Target, a PIN domain-containing protein: MNTEEIKTKYGIIYARNALILSEVKLECIPFTLVVDTSLALSGCKPKISNVPEVKVTFTFSDIYSLFIYRMDEYPYEQYLKSSFDLVDEVHKKGRQRIVLSTYDHIFDVIGRYEIQYY

Starting antibody Fv, numbered sequentially along each chain: VH: QVQLQQSGPRLVRPSQTLSLTCAISGDSINQRFIYWSWIRQSPSRGLEWLGRTEVSEDGDDDYAVSVKSRITVNPDTSRNQFTLQLNSVTPEDTALYYCARGADGPTKRSDGFEYWGQGTLVTVSS VL: QSALTQPASVSGSPGQSITISCTGTSSDYRFLKLVSWYQQHPDKAPKVLLYEVSKRPSGVSSRFSGSKSGNTASLTISGLQAEDQADYHCSSLNSNFLTVFGGGTKLTVL

Modelled complex:
């Protein structure tokens, strides 16, 4: 498994402890996962210290597969480079495999993603 | 089995640089999400974390605010060791210095500081 | 940016349970989930007892347990034994993801 960090508006979300899960909404028709988080910018690269946490929402759509793991049970943890990684794999219809790591849970999703900042 | 072996001088003069080495056996220093730290202990301040290095392609170092202007933690992957350099020391830097290995940082896992060196008592005096 | 406050000393008799507190002054409750506890006997390096509040490394007795409530993490030692006489330290991350330690607690077994 080869991975690459995804750059966000706040740089690389490096630390798993940087993202705390606020709410998860799963709909099956259409198959959509919405992950609401609170992000500590001091857990990013480049690090931004002494600022308030920010809200970030990750929306996954056009989902082909979805796996949710507890933090200690992810079988591919040694291949992750950040809390928001793109897996170097080819998928049909422009889908991507994305691994989103929060403090308590890891989401391994084949589909499309969008990020909402506030 | 992971072992951390410290070496370095026990007496340093004021205004000089304190330099300590931590040699690692039973593990590689070059691991993502493994932090190599220096921690000191004195009666007046207790345990005080000084800084750490993560040895990786995009490795970063973190230092405690109290020493940030004077400290460097340097990994040496060819010798499987890391060093503490603390510049411009004063008698207030007299302490028992430890190196430690652990994932007690912003990492995918947190195991605390599971492995410690034996400690080096450093006295800063004329 | 948080300081961790521990009581300077606690005491107990063999067989009793005792609790040592570690209180953060930070408004950042996220980092209280990352509390570690260390036991330190005289002239020895600290030894990790607990990490992530309540997780025990292999080889640590189940007499050591951890919890948290609000800004306070707690280490509980049940069935107190003479060899538990030591210094106990808590640690966590501050809001900038830098390691901080509590002031330490001396446990006396009576």

All structures and binding changes described here were computed, not measured.

## Variant 1

The likely effect of threonine in place of heavy-chain Tyr35, histidine in place of light-chain Leu34 and glutamine in place of light-chain Asn96 was much weaker predicted binding. Leu34 had rested against target Asn17 and Tyr103, Asn96 had hydrogen-bonded to target Lys47 and Asn50, and Tyr35 had only grazed target Tyr14. No reliable pose emerged to explain the loss, and the starting design remained the current lead.

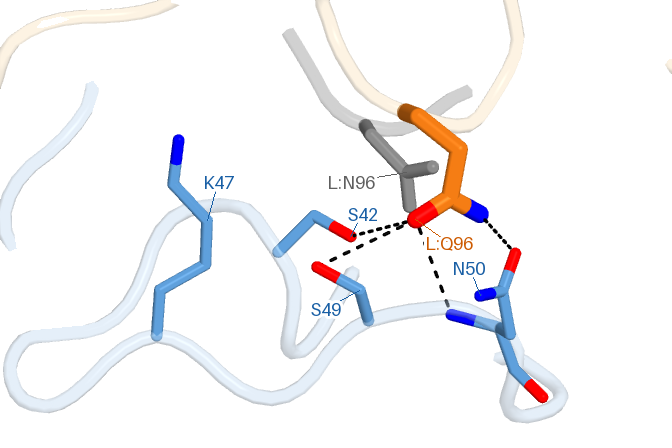
Glutamine (new, orange) in place of light-chain Asn96 (old, gray), with target Ser42, Lys47, Ser49 and Asn50 (blue). Only one of the repeated predictions is pictured each time, with dashes for its possible hydrogen bonds; the description keeps to bonds found in a majority of the models.

## Variant 2

With heavy-chain leucine in place of Phe33, tryptophan in place of Tyr35 and glutamine in place of Glu54, predicted affinity fell sharply. All three original residues had met target Tyr14, with Glu54 hydrogen-bonding to it and Phe33 also lying against target Lys81. The fit around Tyr14 may have suffered, but the complex could not be modelled confidently.

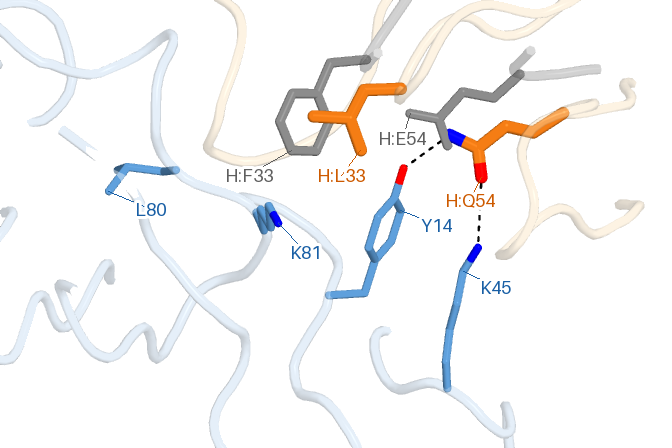
Heavy-chain leucine in place of Phe33 and glutamine in place of Glu54, with target Tyr14 and Lys81.

## Variant 3

Once arginine in place of heavy-chain Gly105, glycine in place of heavy-chain Thr107 and aspartate in place of light-chain Asn96 were introduced, the antibody was predicted to bind more tightly. In CDR-H3, Thr107 had merely brushed target Arg16, whereas Gly107 formed a backbone-to-backbone hydrogen bond with target Asp72. The heavy-chain Arg109 backbone also bonded to Asp72, although light-chain Lys55 lost its salt bridge there. Glycine's flexibility may have let the loop settle closer.

Light-chain Asp96, similar in size to asparagine, kept most earlier contacts and added a hydrogen bond to target Ser42. Heavy-chain Arg105 only skimmed target Arg16 and Glu77. The contributions could not be separated, and all three swaps were carried forward in the current lead.

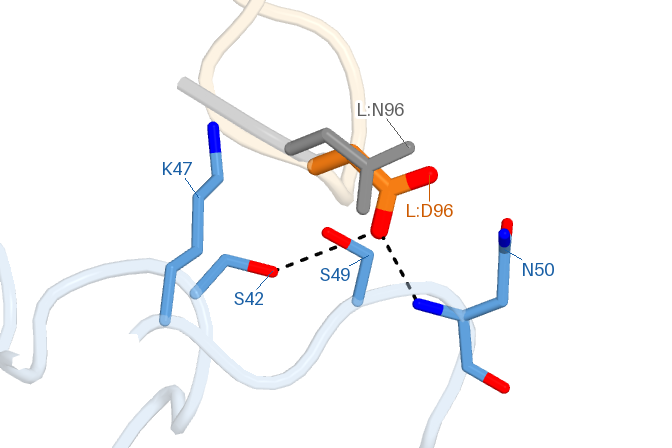
Aspartate in place of light-chain Asn96, with target Ser42, Lys47, Ser49 and Asn50.

## Variant 4

A variant with asparagine in place of heavy-chain Asp104, aspartate in place of heavy-chain Ser110 and arginine in place of light-chain Lys33 was expected to come out behind the current lead. Arg33 kept the salt bridge to target Asp104 but lost lysine's contacts with target Tyr103, and light-chain Asp96 and Phe97 lost theirs with target Ser42. The heavy-chain sites changed little, with Asn104 still bonded to target Asn17, so the cost may have arisen on the light-chain side.

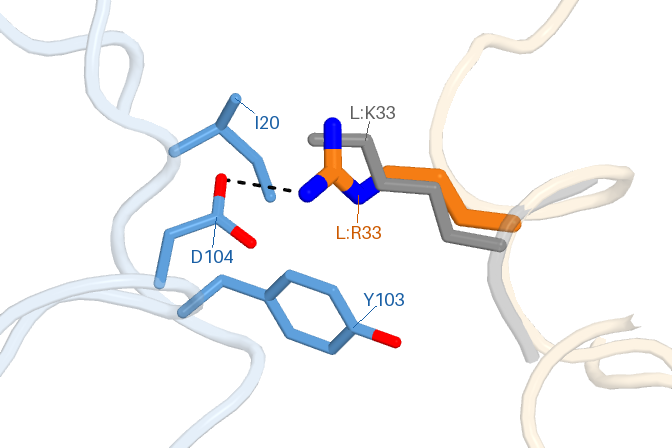
Arginine in place of light-chain Lys33, with target Ile20, Tyr103 and Asp104.

## Variant 5

Tyrosine in place of heavy-chain Arg32, glycine in place of light-chain Arg30 and tyrosine in place of light-chain Asp96 greatly weakened predicted affinity. Arg32 had paired with target Glu5 and Arg30 with target Glu53, and both had hydrogen-bonded to the target backbone. Neither replacement could supply that positive charge, a plausible cause, though no dependable structure was obtained.

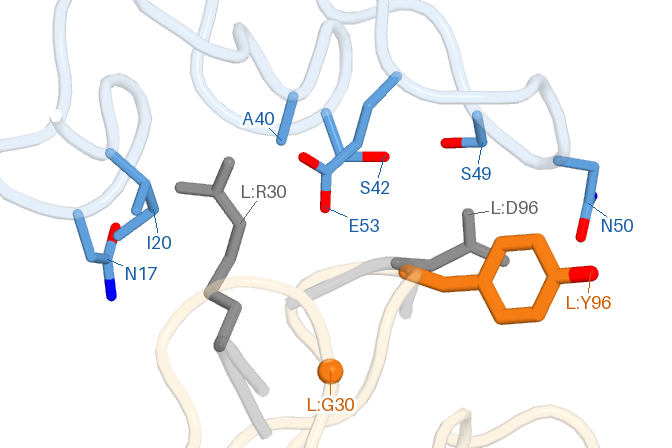
Light-chain glycine in place of Arg30 and tyrosine in place of Asp96, overlaid on the earlier pose with target Asn17, Ser42, Asn50 and Glu53.

## Variant 6

The computed affinity conferred by heavy-chain tyrosine in place of Phe33, serine in place of Ala103 and aspartate in place of Ser110 trailed far behind that of the current lead. Tyr33 traded packing against target Lys81 for a hydrogen bond to its backbone, while Ser103 and Asp110 made no stable contact. Heavy-chain Gly107 and Arg109 lost their bonds to target Asp72, suggesting that CDR-H3 had shifted.

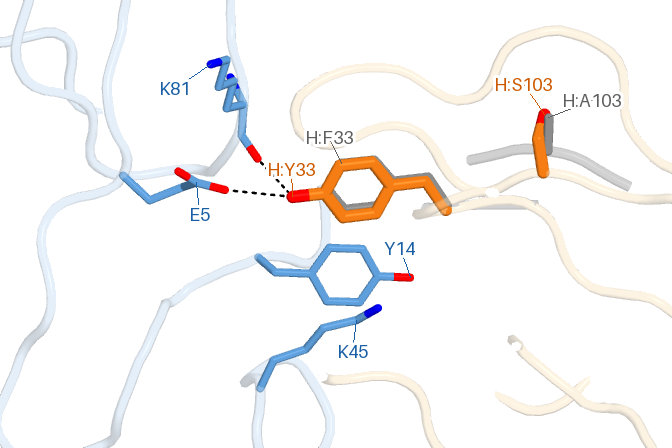
Heavy-chain tyrosine in place of Phe33 and serine in place of Ala103, with target Tyr14 and Lys81.

## Variant 7

The expected effect of histidine in place of heavy-chain Arg32, tyrosine in place of heavy-chain Asp60 and methionine in place of light-chain Arg30 was far weaker binding. The original residues had formed salt bridges with target Glu5, Lys45 and Glu53, respectively. Their largely neutral replacements probably forfeited these pairings, although the binding geometry was uncertain.

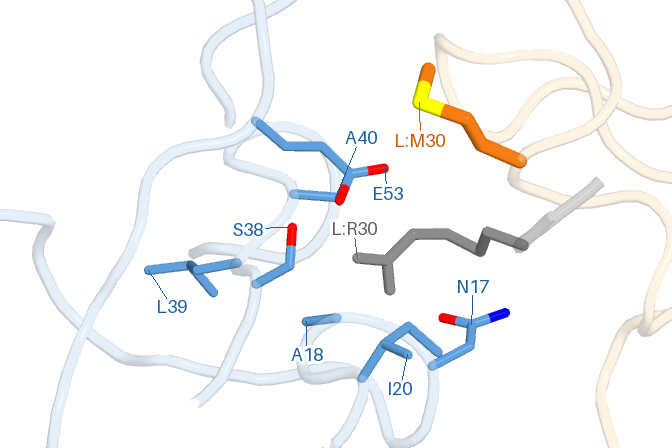
Methionine in place of light-chain Arg30, overlaid on the earlier pose with target Asn17, Ala18, Ile20 and Glu53.

## Variant 8

With heavy-chain tyrosine in place of both Phe33 and Asp58, and asparagine in place of heavy-chain Asp104, modelled affinity went down. Tyr33 added a bond to the target Lys81 backbone, and Tyr58 lay against target Ile12 and Lys45. However, Asn104 lacked aspartate's hydrogen bond to target Asn17, and heavy-chain Gly107 and Arg109 lost contacts with target Asp72. These CDR-H3 losses may have outweighed the gains.

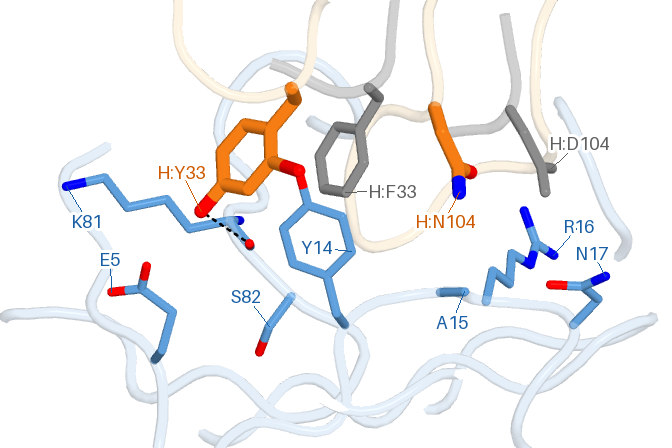
Heavy-chain tyrosine in place of Phe33 and asparagine in place of Asp104, with target Tyr14, Ala15, Asn17 and Lys81.

## Variant 9

Once tyrosine in place of heavy-chain Phe33, glycine in place of heavy-chain Arg105 and tyrosine in place of light-chain Leu34 were introduced, the antibody became a weaker predicted binder. Tyr33 again bonded to the target Lys81 backbone, but heavy-chain Glu54 lost its hold on target Tyr14. Tyr34 kept leucine's contact with target Asn17 but not with Tyr103, and position 105 remained peripheral. Either lost interaction could have contributed.

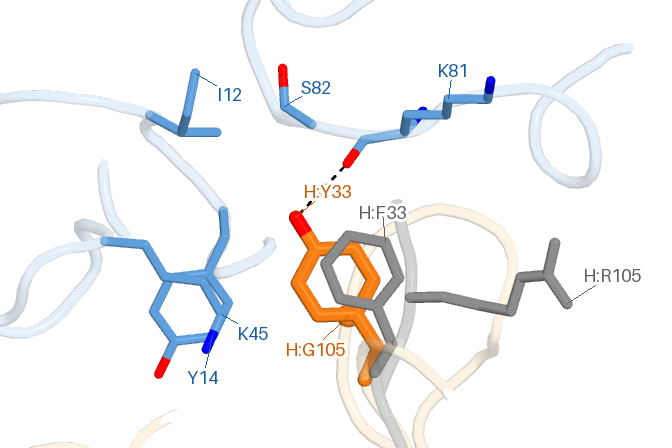
Heavy-chain tyrosine in place of Phe33 and glycine in place of Arg105, with target Tyr14, Lys45 and Lys81.

## Variant 10

Lysine in place of heavy-chain Asp58, with leucine in place of both light-chain Arg30 and Asp96, was expected to finish far behind the current lead. Lysine might have relieved the repulsion between Asp58 and target Glu5, but leucine side chains could not reproduce Arg30's salt bridge to target Glu53 or Asp96's hydrogen bond to target Ser42. Without a trustworthy pose, this explanation remained tentative.

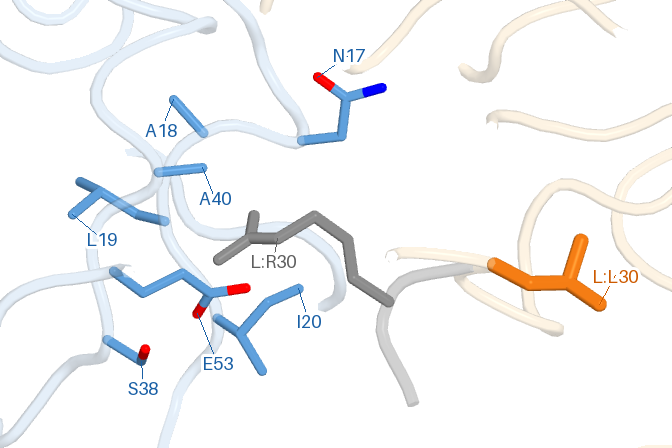
Leucine in place of light-chain Arg30, overlaid on the earlier pose with target Asn17, Ala18, Ile20 and Glu53.

## Variant 11

Isoleucine in place of heavy-chain Arg32, lysine in place of heavy-chain Arg105 and serine in place of light-chain Asp96 severely reduced predicted affinity. Lysine conserved the charge at a marginal contact, but isoleucine could not pair with target Glu5, and serine was perhaps too short to span target Ser42 and Asn50. The antibody could not be placed reliably enough to check either idea.

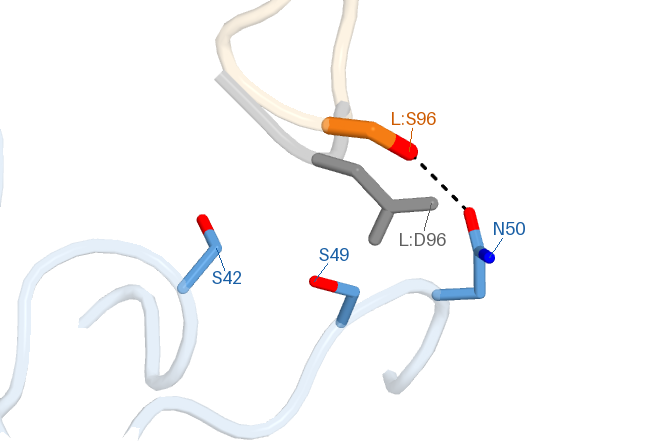
Serine in place of light-chain Asp96, with target Ser42, Ser49 and Asn50.

## Variant 12

The predicted affinity conferred by tyrosine in place of heavy-chain Asp58, aspartate in place of heavy-chain Ser110 and arginine in place of light-chain Lys33 exceeded that of the current lead. Asp58 had held a negative charge near target Glu5. Tyr58 instead hydrogen-bonded to that glutamate and nestled against target Ile12, Tyr14 and Lys45, although acidic heavy-chain Glu57 now approached Glu5. Light-chain Arg33 preserved the contacts with target Tyr103 and Asp104 and also reached Ile20, while heavy-chain Asp110 only grazed target Arg16.

All three swaps joined the current lead. Each had appeared in a poorer variant, so their value seemed to depend on the accompanying changes.

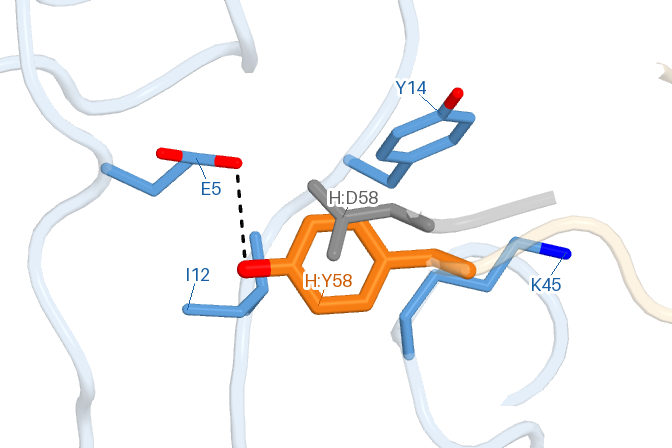
Tyrosine in place of heavy-chain Asp58, with target Glu5, Ile12, Tyr14 and Lys45.

## Variant 13

The likely effect of tryptophan in place of heavy-chain Phe33, leucine in place of heavy-chain Gly107 and tryptophan in place of light-chain Arg30 was much weaker modelled binding. Trp33 spread over more of the target, but neighbouring Arg32 lost its salt bridge to target Glu5. Leu107 gave up the backbone bond to target Asp72, and Trp30 leaned on target Glu53 without arginine's salt bridge or hydrogen bonds. Added packing apparently could not compensate for these polar losses.

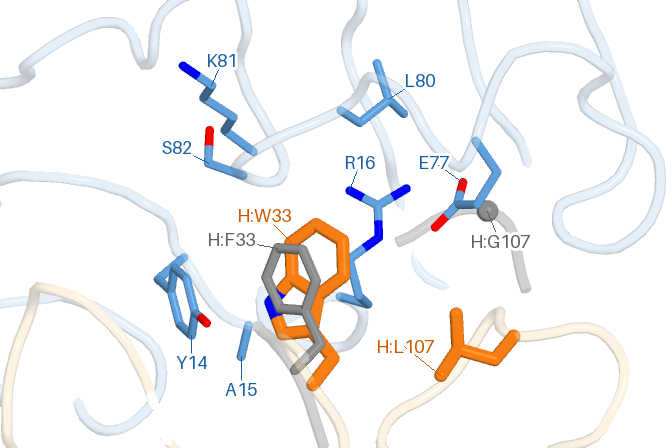
Heavy-chain tryptophan in place of Phe33 and leucine in place of Gly107, with target Tyr14, Arg16, Leu80 and Lys81.

## Variant 14

With heavy-chain tyrosine in place of Phe33, glycine in place of Arg105 and leucine in place of Lys108, predicted affinity dropped steeply. Leu108 kept the backbone bond to target Arg16 but lost lysine's salt bridge to target Asp72 and contact with Glu77, suggesting that this acidic patch favored a positive charge. Tyr33 bonded to the target Lys81 backbone while heavy-chain Arg32 lost that bond, possibly through competition. Gly105 made no lasting contact.

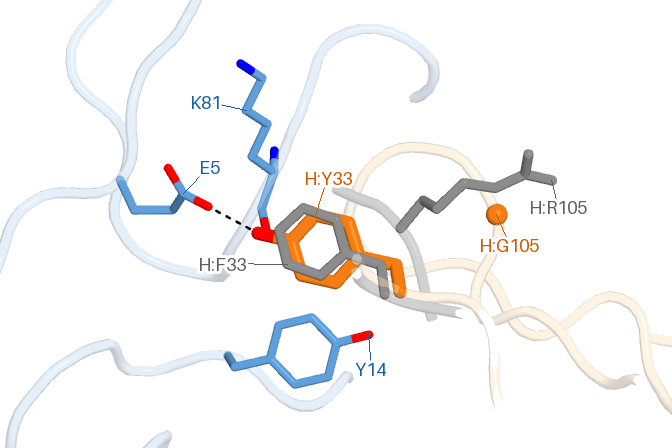
Heavy-chain tyrosine in place of Phe33 and glycine in place of Arg105, with target Glu5, Tyr14 and Lys81.

## Final design and target preferences

Variant 12 was the best overall, with far stronger predicted binding than the starting design: VH: QVQLQQSGPRLVRPSQTLSLTCAISGDSINQRFIYWSWIRQSPSRGLEWLGRTEVSEYGDDDYAVSVKSRITVNPDTSRNQFTLQLNSVTPEDTALYYCARGADRPGKRDDGFEYWGQGTLVTVSS VL: QSALTQPASVSGSPGQSITISCTGTSSDYRFLRLVSWYQQHPDKAPKVLLYEVSKRPSGVSSRFSGSKSGNTASLTISGLQAEDQADYHCSSLNSDFLTVFGGGTKLTVL

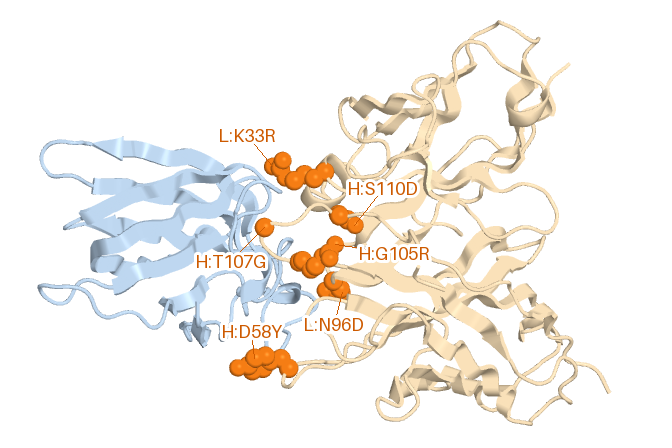
The final complex, with the target pale blue, the binder pale orange and side chains that differ from the start as orange spheres.

This design carried heavy-chain Tyr58, Arg105, Gly107 and Asp110, and light-chain Arg33 and Asp96.

The predictions favored complementary charges: heavy-chain Arg32 and Lys108 facing target Glu5 and Asp72, light-chain Arg30 and Arg33 facing target Glu53 and Asp104, and heavy-chain Asp60 and Asp62 facing target Lys45 and Lys47. Around target Tyr14, they favored aromatic packing by heavy-chain Phe33 and Tyr58 with a hydrogen bond from Glu54, and near target Asn17, hydrophobic light-chain Leu34 and Phe97. Glycine at heavy-chain 107 suited backbone pairing with target Asp72, while short, hydrogen-bonding aspartates suited heavy-chain 104 and light-chain 96.

The predictions disfavored removing the charge from heavy-chain Arg32 or Lys108 or light-chain Arg30, placing leucine, tyrosine or tryptophan at heavy-chain 33, and departing from aspartate or asparagine at light-chain 96. Because swaps were always made in combination, these preferences were inferred rather than isolated.